# An antibody Fv against the helical face of a Campylobacter plasmid stabilization protein

The starting design is an antibody Fv that sits across two helices of a plasmid stabilization protein from Campylobacter. Its structures and the binding effects described here all come from computation rather than measurement.

Target sequence, possibly one domain of the protein: MKIIQSPRFVKEINTILSFIAQDSKTRARTFKDELLMQSKDLANMPFRFRKSITSDNDNVRDFIFKGYVIPFLIQDDTITVLGIYKENEWKS

Starting design: VH: EVKLQESGPGLVAPSQSLSITCTVSGFSLTDYFVNWVRQPPGKGLEWLGMITFSGKTYYNSALKSRLSISKDNSKSQVFLKMNSLQTDDTARYYCARDKSFNLDEDDEYWGQGTSVTVSS VL: DIELTQSPASLAVSLGQRATISCRASKSLLSGSVNYLFWYQQKPGQPPKLLIYLASNRASGVPDRFWGSGSGTDFTLNIHPVEEEDAATYYCQHEWNELETFGAGTKLEIK

Predicted complex (target, then binder):
Amino acid sequence: MKIIQSPRFVKEINTILSFIAQDSKTRARTFKDELLMQSKDLANMPFRFRKSITSDNDNVRDFIFKGYVIPFLIQDDTITVLGIYKENEWKS
Amino acid sequence: EVKLQESGPGLVAPSQSLSITCTVSGFSLTDYFVNWVRQPPGKGLEWLGMITFSGKTYYNSALKSRLSISKDNSKSQVFLKMNSLQTDDTARYYCARDKSFNLDEDDEYWGQGTSVTVSS
Amino acid sequence: DIELTQSPASLAVSLGQRATISCRASKSLLSGSVNYLFWYQQKPGQPPKLLIYLASNRASGVPDRFWGSGSGTDFTLNIHPVEEEDAATYYCQHEWNELETFGAGTKLEIK
Repeated sequence: MKIIQSPRFVKEINTILSFIAQDSKTRARTFKDELLMQSKDLANMPFRFRKSITSDNDNVRDFIFKGYVIPFLIQDDTITVLGIYKENEWKS
Repeated sequence: EVKLQESGPGLVAPSQSLSITCTVSGFSLTDYFVNWVRQPPGKGLEWLGMITFSGKTYYNSALKSRLSISKDNSKSQVFLKMNSLQTDDTARYYCARDKSFNLDEDDEYWGQGTSVTVSS
Repeated sequence: DIELTQSPASLAVSLGQRATISCRASKSLLSGSVNYLFWYQQKPGQPPKLLIYLASNRASGVPDRFWGSGSGTDFTLNIHPVEEEDAATYYCQHEWNELETFGAGTKLEIK
């Protein structure tokens, strides 16, 4: 099963990485590499992840990573990573 | 095309100060960290320090008291200053763009270096 | 301060054979699942070139005959098969809490 990163995801992750890197390049590198490593596991039983609240499509699931939500689309031989956004609730 | 070019004095007398300018093109200093590294003739690499996109600096602890790194984003220049030079500061001095944090770009780029000789 | 000890200081290897270069850190470079250890190649008259990042990942354009392994405090760079253009000095380098240190280097010669 192939994992594809959408242009939206690439733009959103680059913004997050630049933000983290202002504080620590070590944390930015760790964030990037751990995210990429764990995203390889999305192909393993991908329907075990929660259905995305943001979509009516049951094939869109949410991967949670360090307080970020990463929606992805499951298709026949392909997983498409759709975006990344922070779980922004000021009452956290 | 990403390019870094160091420009320095070549020859400096002991006890004087060194100033080297790294002029960059093909990228913005607001988007990348820049490292300074030196290499004495026939010897290994020594990391000197780094400047972040926001201008925060980090230094080799053994040299920290003699080093200052700064930059001018609008001129695309990074500056290295080193005080109280001795003959063992003779080396080739490099600036290097650190690896990108962007997902789709991950290259590291080095200048050719500039030779500095400390001799009376 | 983290020290890096490279061994050997130099080695001579016949074409087609395996070169193995060791780097030992005075403290663990593992944080979470990531090892903050890098390998560089430097040919005479050239600036260093990144070969391996985060212990085991090949940089862009680096051939498969180069690979890094190890974790924690003990790391290796392997070259197999060794080719003529591999004659160079190889450095390990760490990145930890915004500070960096290079190993002393290992000179590889082709017999």

Numbering is sequential along each chain. Binder residues carry VH or VL, and unprefixed residues belong to the target.

One target helix presents F9 through D23, a turn follows at S24, and the second helix presents K25 onward. CDR-H3 lies across both, with VH F101 against A21, K25, A28 and R29, and VH L103 among F9, I13, K32 and L36. VH D98 and VL E95 each form salt bridges with K25 and R29, while CDR-L1 runs along T26, T30 and D33. Each mutant is built on the best design so far, the incumbent, and compared with it.

## Around K25 and R29

With VL E100D in place, the binder is predicted to match the incumbent. The shorter CDR-L3 acid keeps the salt bridge with K25, presumably because a flexible lysine can reach either carboxylate. VL E98 loses its hydrogen bond to S24 at no apparent cost, and the starting design stays.

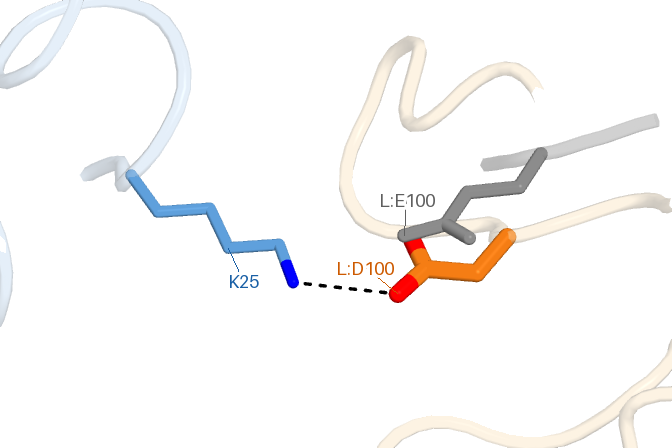
VL E100D beside target K25, with the old side chain in gray, the new one in orange and target residues in blue. The close-ups each come from a single predicted structure, whose polar contacts are dashed; the discussion ignores those that don't recur across predictions.

The binder with VH F53Q is also expected to bind about as well as the incumbent. The CDR-H2 phenylalanine rests against A21 and Q22, whereas glutamine touches only Q22. VH S54 gains a main-chain hydrogen bond with Q22, and VL E95 loses its close packing against R29. This spot seems not to require a ring, but the swap is not kept.

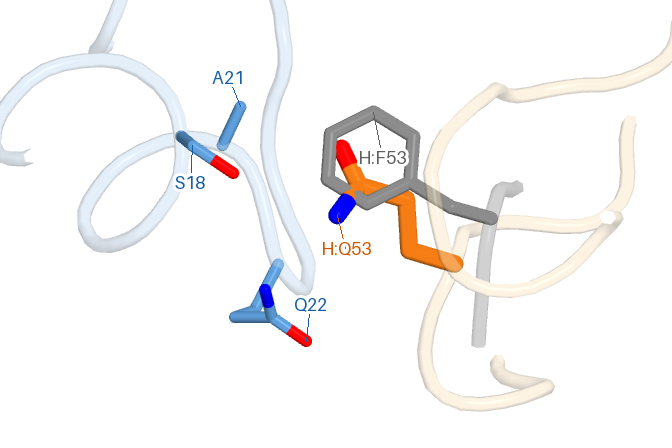
VH F53Q with target S18, A21 and Q22.

Predicted binding after VH D98N is weaker. The CDR-H3 aspartate bridges K25 and R29, and asparagine offers nearly the same shape without the charge. The mutant cannot be placed reliably on the target, so its contacts are unknown, but the likely cause is the loss of a counter-charge for that basic pair.

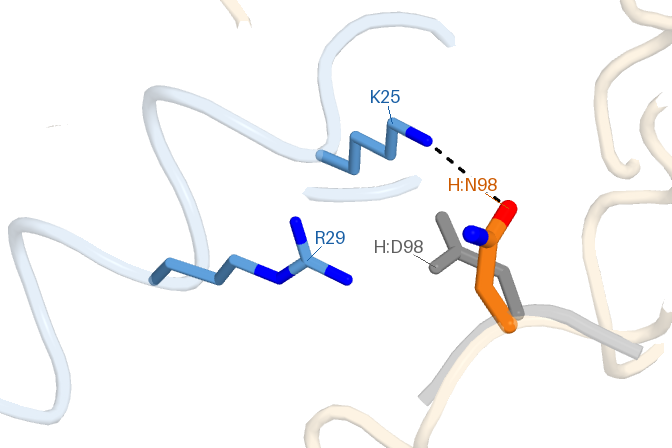
VH D98N with target K25 and R29.

With VL Y36W in place, the modelled binder is level with the incumbent. The CDR-L1 tyrosine lies against T26 and hydrogen-bonds to its backbone and to T30. Tryptophan gives up those bonds and leans on T26 and R29, so added surface may offset lost polar contacts. Elsewhere, VH K99 moves its positive charge away from R29, and VH D104 lets go of V10 and N14. The tyrosine stays.

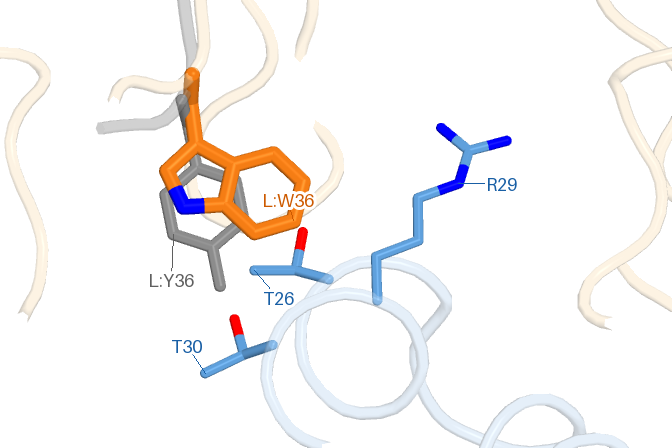
VL Y36W with target T26, R29 and T30.

The binder with VH D98Y is predicted to fall far short of the incumbent. Again the acid serving K25 and R29 is gone, and again no trustworthy pose emerges. Both replacements remove the charge, and the larger penalty here suggests that a bulky ring also crowds the site.

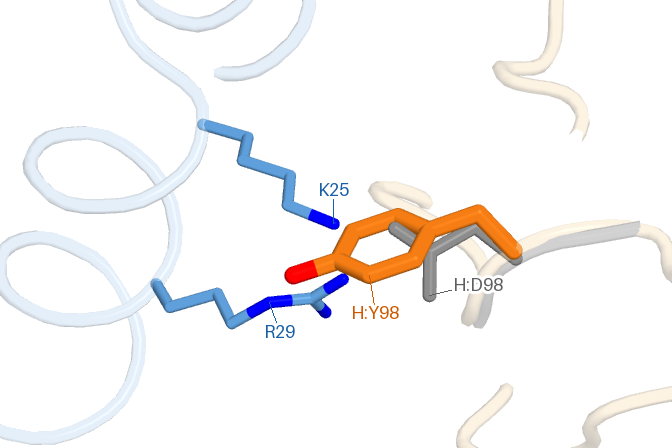
VH D98Y, laid onto the earlier design's pose, with target K25 and R29.

Computed binding after VH F33Y is stronger, and this mutant becomes the incumbent. The CDR-H1 phenylalanine simply lies against K25. Tyrosine keeps that contact, adds one with A21, and hydrogen-bonds to the backbone of A21, S24 and K25. The end of a helix exposes main-chain groups with no helical partner, which probably suits the new hydroxyl. VH E105 also gains a salt bridge with K32, while VH K99 draws its charge away from R29 and VH D104 loses its hold on V10 and N14.

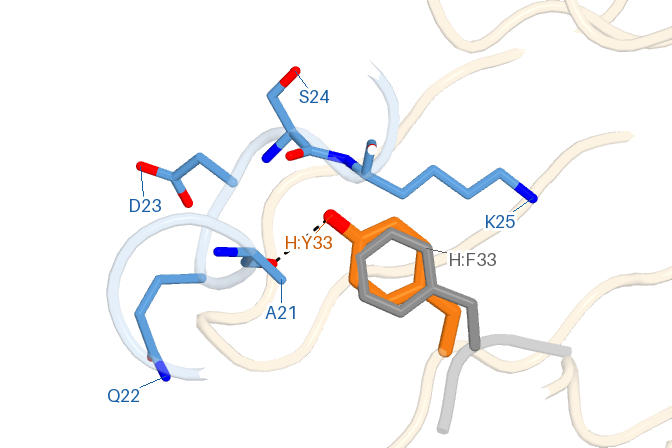
VH F33Y with target A21, Q22, D23, S24 and K25.

## The tip of CDR-H3

With VH L103I in place, the binder is predicted to outperform the incumbent, and the swap is carried forward. Leucine contacts F9, V10, I13, K32 and L36. Isoleucine trades F9 and K32 for Q5 and L17, keeping the rest and the backbone hydrogen bond to N14. The two side chains are equally large and similarly hydrophobic, so the earlier branch point probably fits this patch between the helices better.

The surroundings shift too. VH E105 gains a backbone hydrogen bond with K32, and VH K99 returns to R29. VH Y33 loses its packing against A21 and its bond to the K25 backbone, and VH Y58 loses a bond to the D23 backbone.

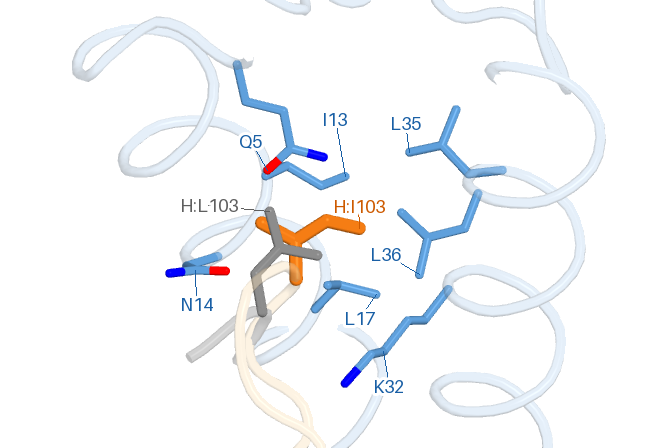
VH L103I with target Q5, I13, N14, L17, K32, L35 and L36.

The binder with VH D104G is expected to bind far more weakly than the incumbent. By now the aspartate only grazes Q5, V10 and N14, and glycine makes no lasting contact, which hardly explains so large a drop. The neighbours are more telling: VH N102 loses its backbone bond with K32, and VH I103 loses V10 and L17, although VH Y33 regains its bond to K25. Glycine's conformational freedom plausibly loosens the loop that presents the isoleucine.

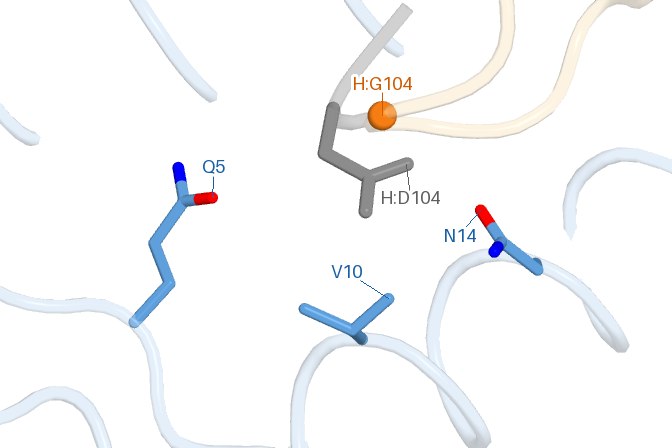
VH D104G with target Q5, V10 and N14.

Predicted binding after VH N102S/VL E98L is much weaker. Serine preserves the backbone bond with K32 but loses asparagine's contact with N14. In CDR-L3, leucine replaces the glutamate's hydrogen bond to S24 with a nonpolar contact to K25, removing an acid near that lysine. Either swap could be responsible, and this mutant cannot separate them.

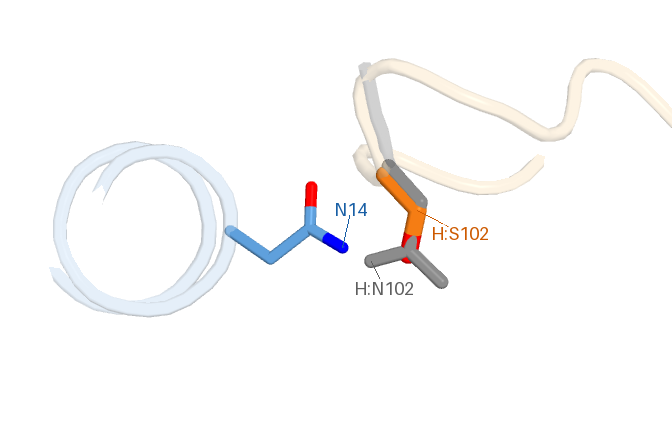
VH N102S with target N14.

With VH N102K in place, the binder is computed to match the incumbent. Lysine keeps both the N14 contact and the backbone bond with K32, and VL E98 picks up a contact with K25. Asparagine is therefore not essential, though it is retained. Reaching N14 may be what matters, but serine's own effect remains unknown.

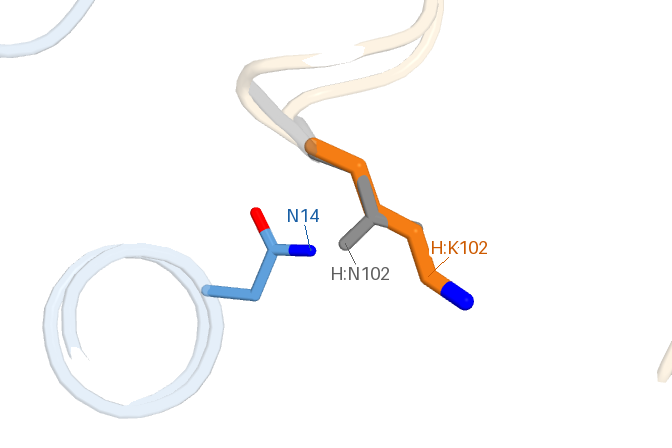
VH N102K with target N14.

## CDR-H1, CDR-H2 and the light chain along the helices

The binder with VH Y33D is predicted to underperform the incumbent. Aspartate forms a salt bridge with K25 but gives up tyrosine's packing against that lysine and its hydrogen bond to the A21 backbone. VL V34 loses E34, and VL E98 trades its S24 bond for contact with K25. Since K25 already has acidic partners, another probably adds less than the ring and hydroxyl provide.

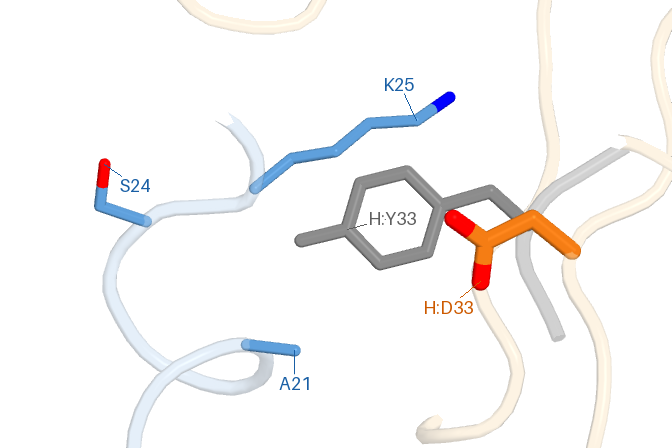
VH Y33D with target A21, S24 and K25.

Modelled binding after VL Y36Q is stronger, giving a new incumbent. Glutamine keeps the T26 contact and the T30 hydrogen bond, losing the bond to the T26 backbone. The gains appear nearby: VL S31 now hydrogen-bonds to T30 through both side chain and backbone, and VL S33 makes a backbone bond with E34. In exchange, VL N57 loses a bond to target D33 and VL E95 loses its packing against R29. A slimmer polar side chain may let CDR-L1 settle onto the helix in a way that neither tyrosine nor tryptophan allows.

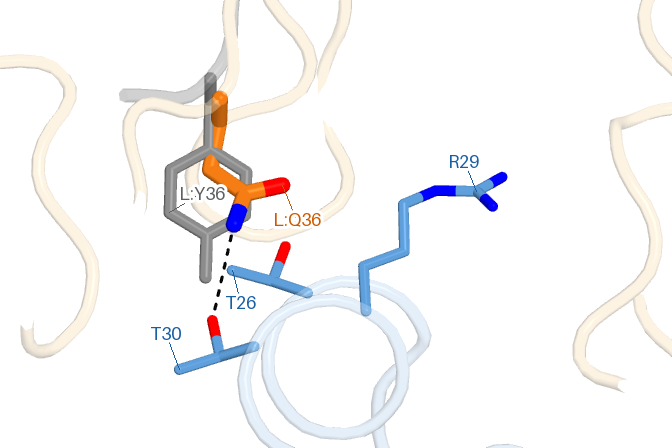
VL Y36Q with target T26, R29 and T30.

With VH K99L/VL S33D in place, the binder is expected to outperform the incumbent, and both swaps are kept. Leucine still lies against R29, removes the positive charge beside it and adds a backbone hydrogen bond to it. The VL aspartate keeps the backbone bond with E34 but replaces serine's side-chain bond with a clash of like charges. VL N57 regains target D33, and VL E98 gains contact with K25, while CDR-L3 loses hydrogen bonds to S24 and T26. Relief of repulsion at R29 is the more natural explanation, but neither swap is tested alone, so neither can be credited.

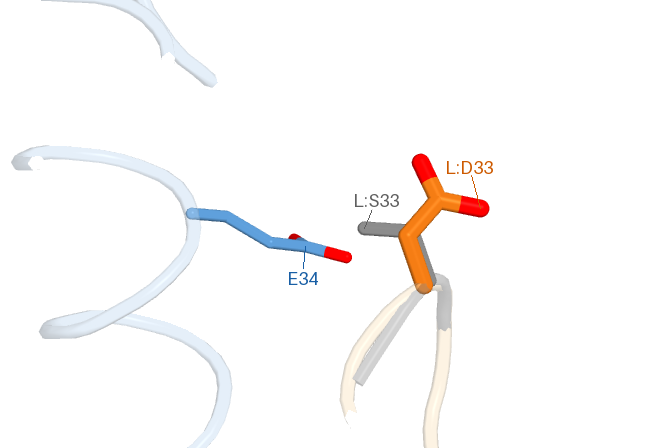
VL S33D with target E34.

The binder with VL S31D/VL E95Q is predicted to bind about as well as the incumbent, so neither swap is adopted. Aspartate keeps serine's hydrogen bonds to T30 and adds packing against T26 and T30. Glutamine turns the salt bridges with K25 and R29 into neutral hydrogen bonds and adds a backbone bond with T26. VL E98 recovers bonds to S24 and T26 but loses its packing against K25, and VH F53 loses S18. The charge at VL 95 looks more dispensable than that at VH 98, although the accompanying swap could be masking a cost.

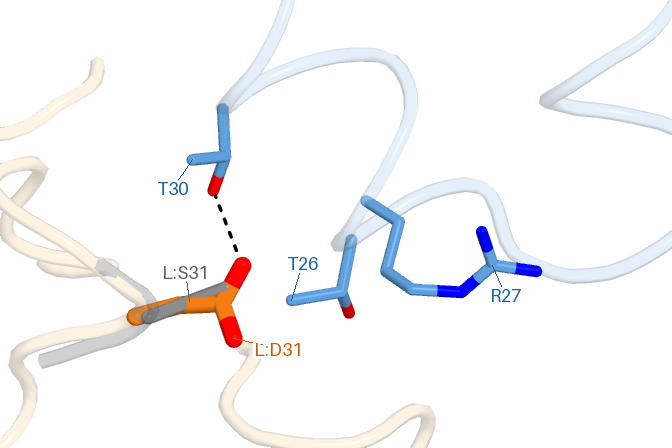
VL S31D with target T26, R27 and T30.

Computed binding after VH T52N is essentially unchanged. The CDR-H2 threonine has no persistent target contact, whereas asparagine reaches the Q22 backbone with a hydrogen bond, and VL E98 loses its packing against K25. A new bond at the rim may do little more than replace one to water. The threonine stays.

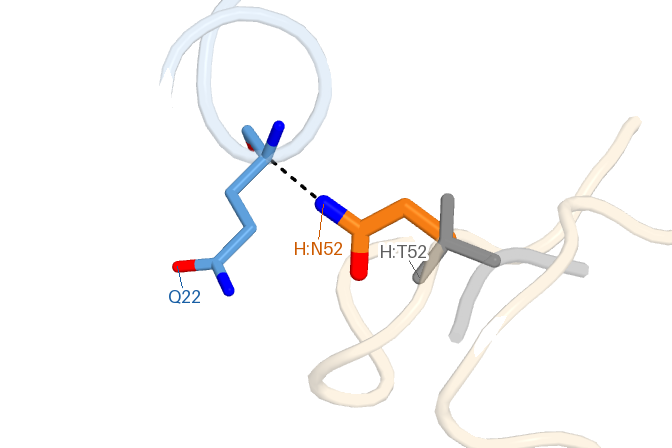
VH T52N with target Q22.

With VH Y33R in place, the binder is predicted to bind far more weakly than the incumbent. Arginine reproduces tyrosine's hydrogen bond to the A21 backbone and its contact with K25, so its own contacts do not explain the drop. VH M50 loses K25, however, and VH F53 loses S18. A positive charge beside K25 is probably unwelcome, and, like aspartate, arginine lacks the neutral ring found in the better variants here.

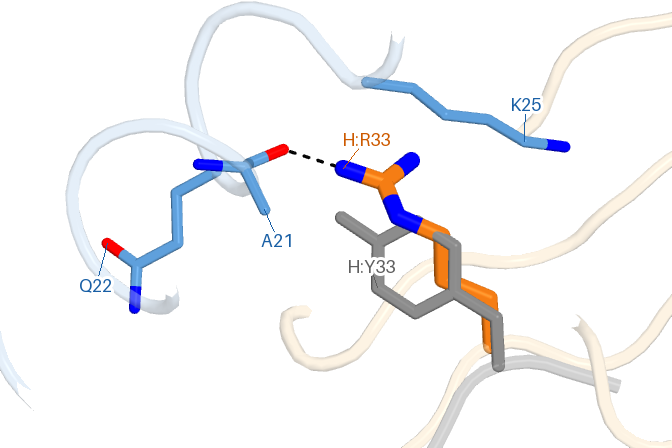
VH Y33R with target A21, Q22 and K25.

## The whole interface

The best design carries VH F33Y/K99L/L103I and VL S33D/Y36Q. It is predicted to bind far better than the starting design, and its interface is modelled with confidence.

Final design: VH: EVKLQESGPGLVAPSQSLSITCTVSGFSLTDYYVNWVRQPPGKGLEWLGMITFSGKTYYNSALKSRLSISKDNSKSQVFLKMNSLQTDDTARYYCARDLSFNIDEDDEYWGQGTSVTVSS VL: DIELTQSPASLAVSLGQRATISCRASKSLLSGDVNQLFWYQQKPGQPPKLLIYLASNRASGVPDRFWGSGSGTDFTLNIHPVEEEDAATYYCQHEWNELETFGAGTKLEIK

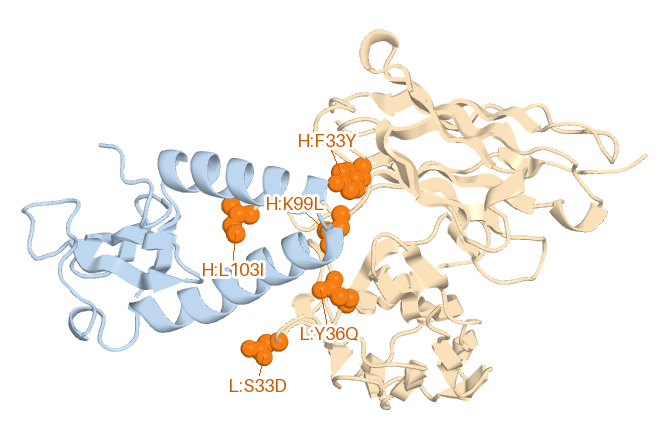
The final complex, with the target in pale blue, the binder in pale orange and the side chains that differ from the start as orange spheres.

The predictions favor a binder organized around target K25 and R29. Keep the acid at VH 98, supported by VL E95 and an acid at VL 100, with VH F101 lying alongside. At VH 33 they favor tyrosine, with its ring against K25 and its hydroxyl at the A21 backbone, over either charged side chain tried.

The hydrophobic patch of V10, I13, L17 and L36 is best served by isoleucine at VH 103, with VH D104 retained beside it and a side chain at VH 102 that reaches N14. Along T26 and T30, the predictions favor a slim polar glutamine at VL 36 and hydrogen bonding from VL 31. Leucine at VH 99 and aspartate at VL 33 are supported only as a pair, and the CDR-H2 swaps tried make little difference.

The changes to avoid, on these predictions, are a neutral or bulky residue at VH 98, a charge at VH 33, especially a positive one, glycine at VH 104, and the combination VH N102S/VL E98L.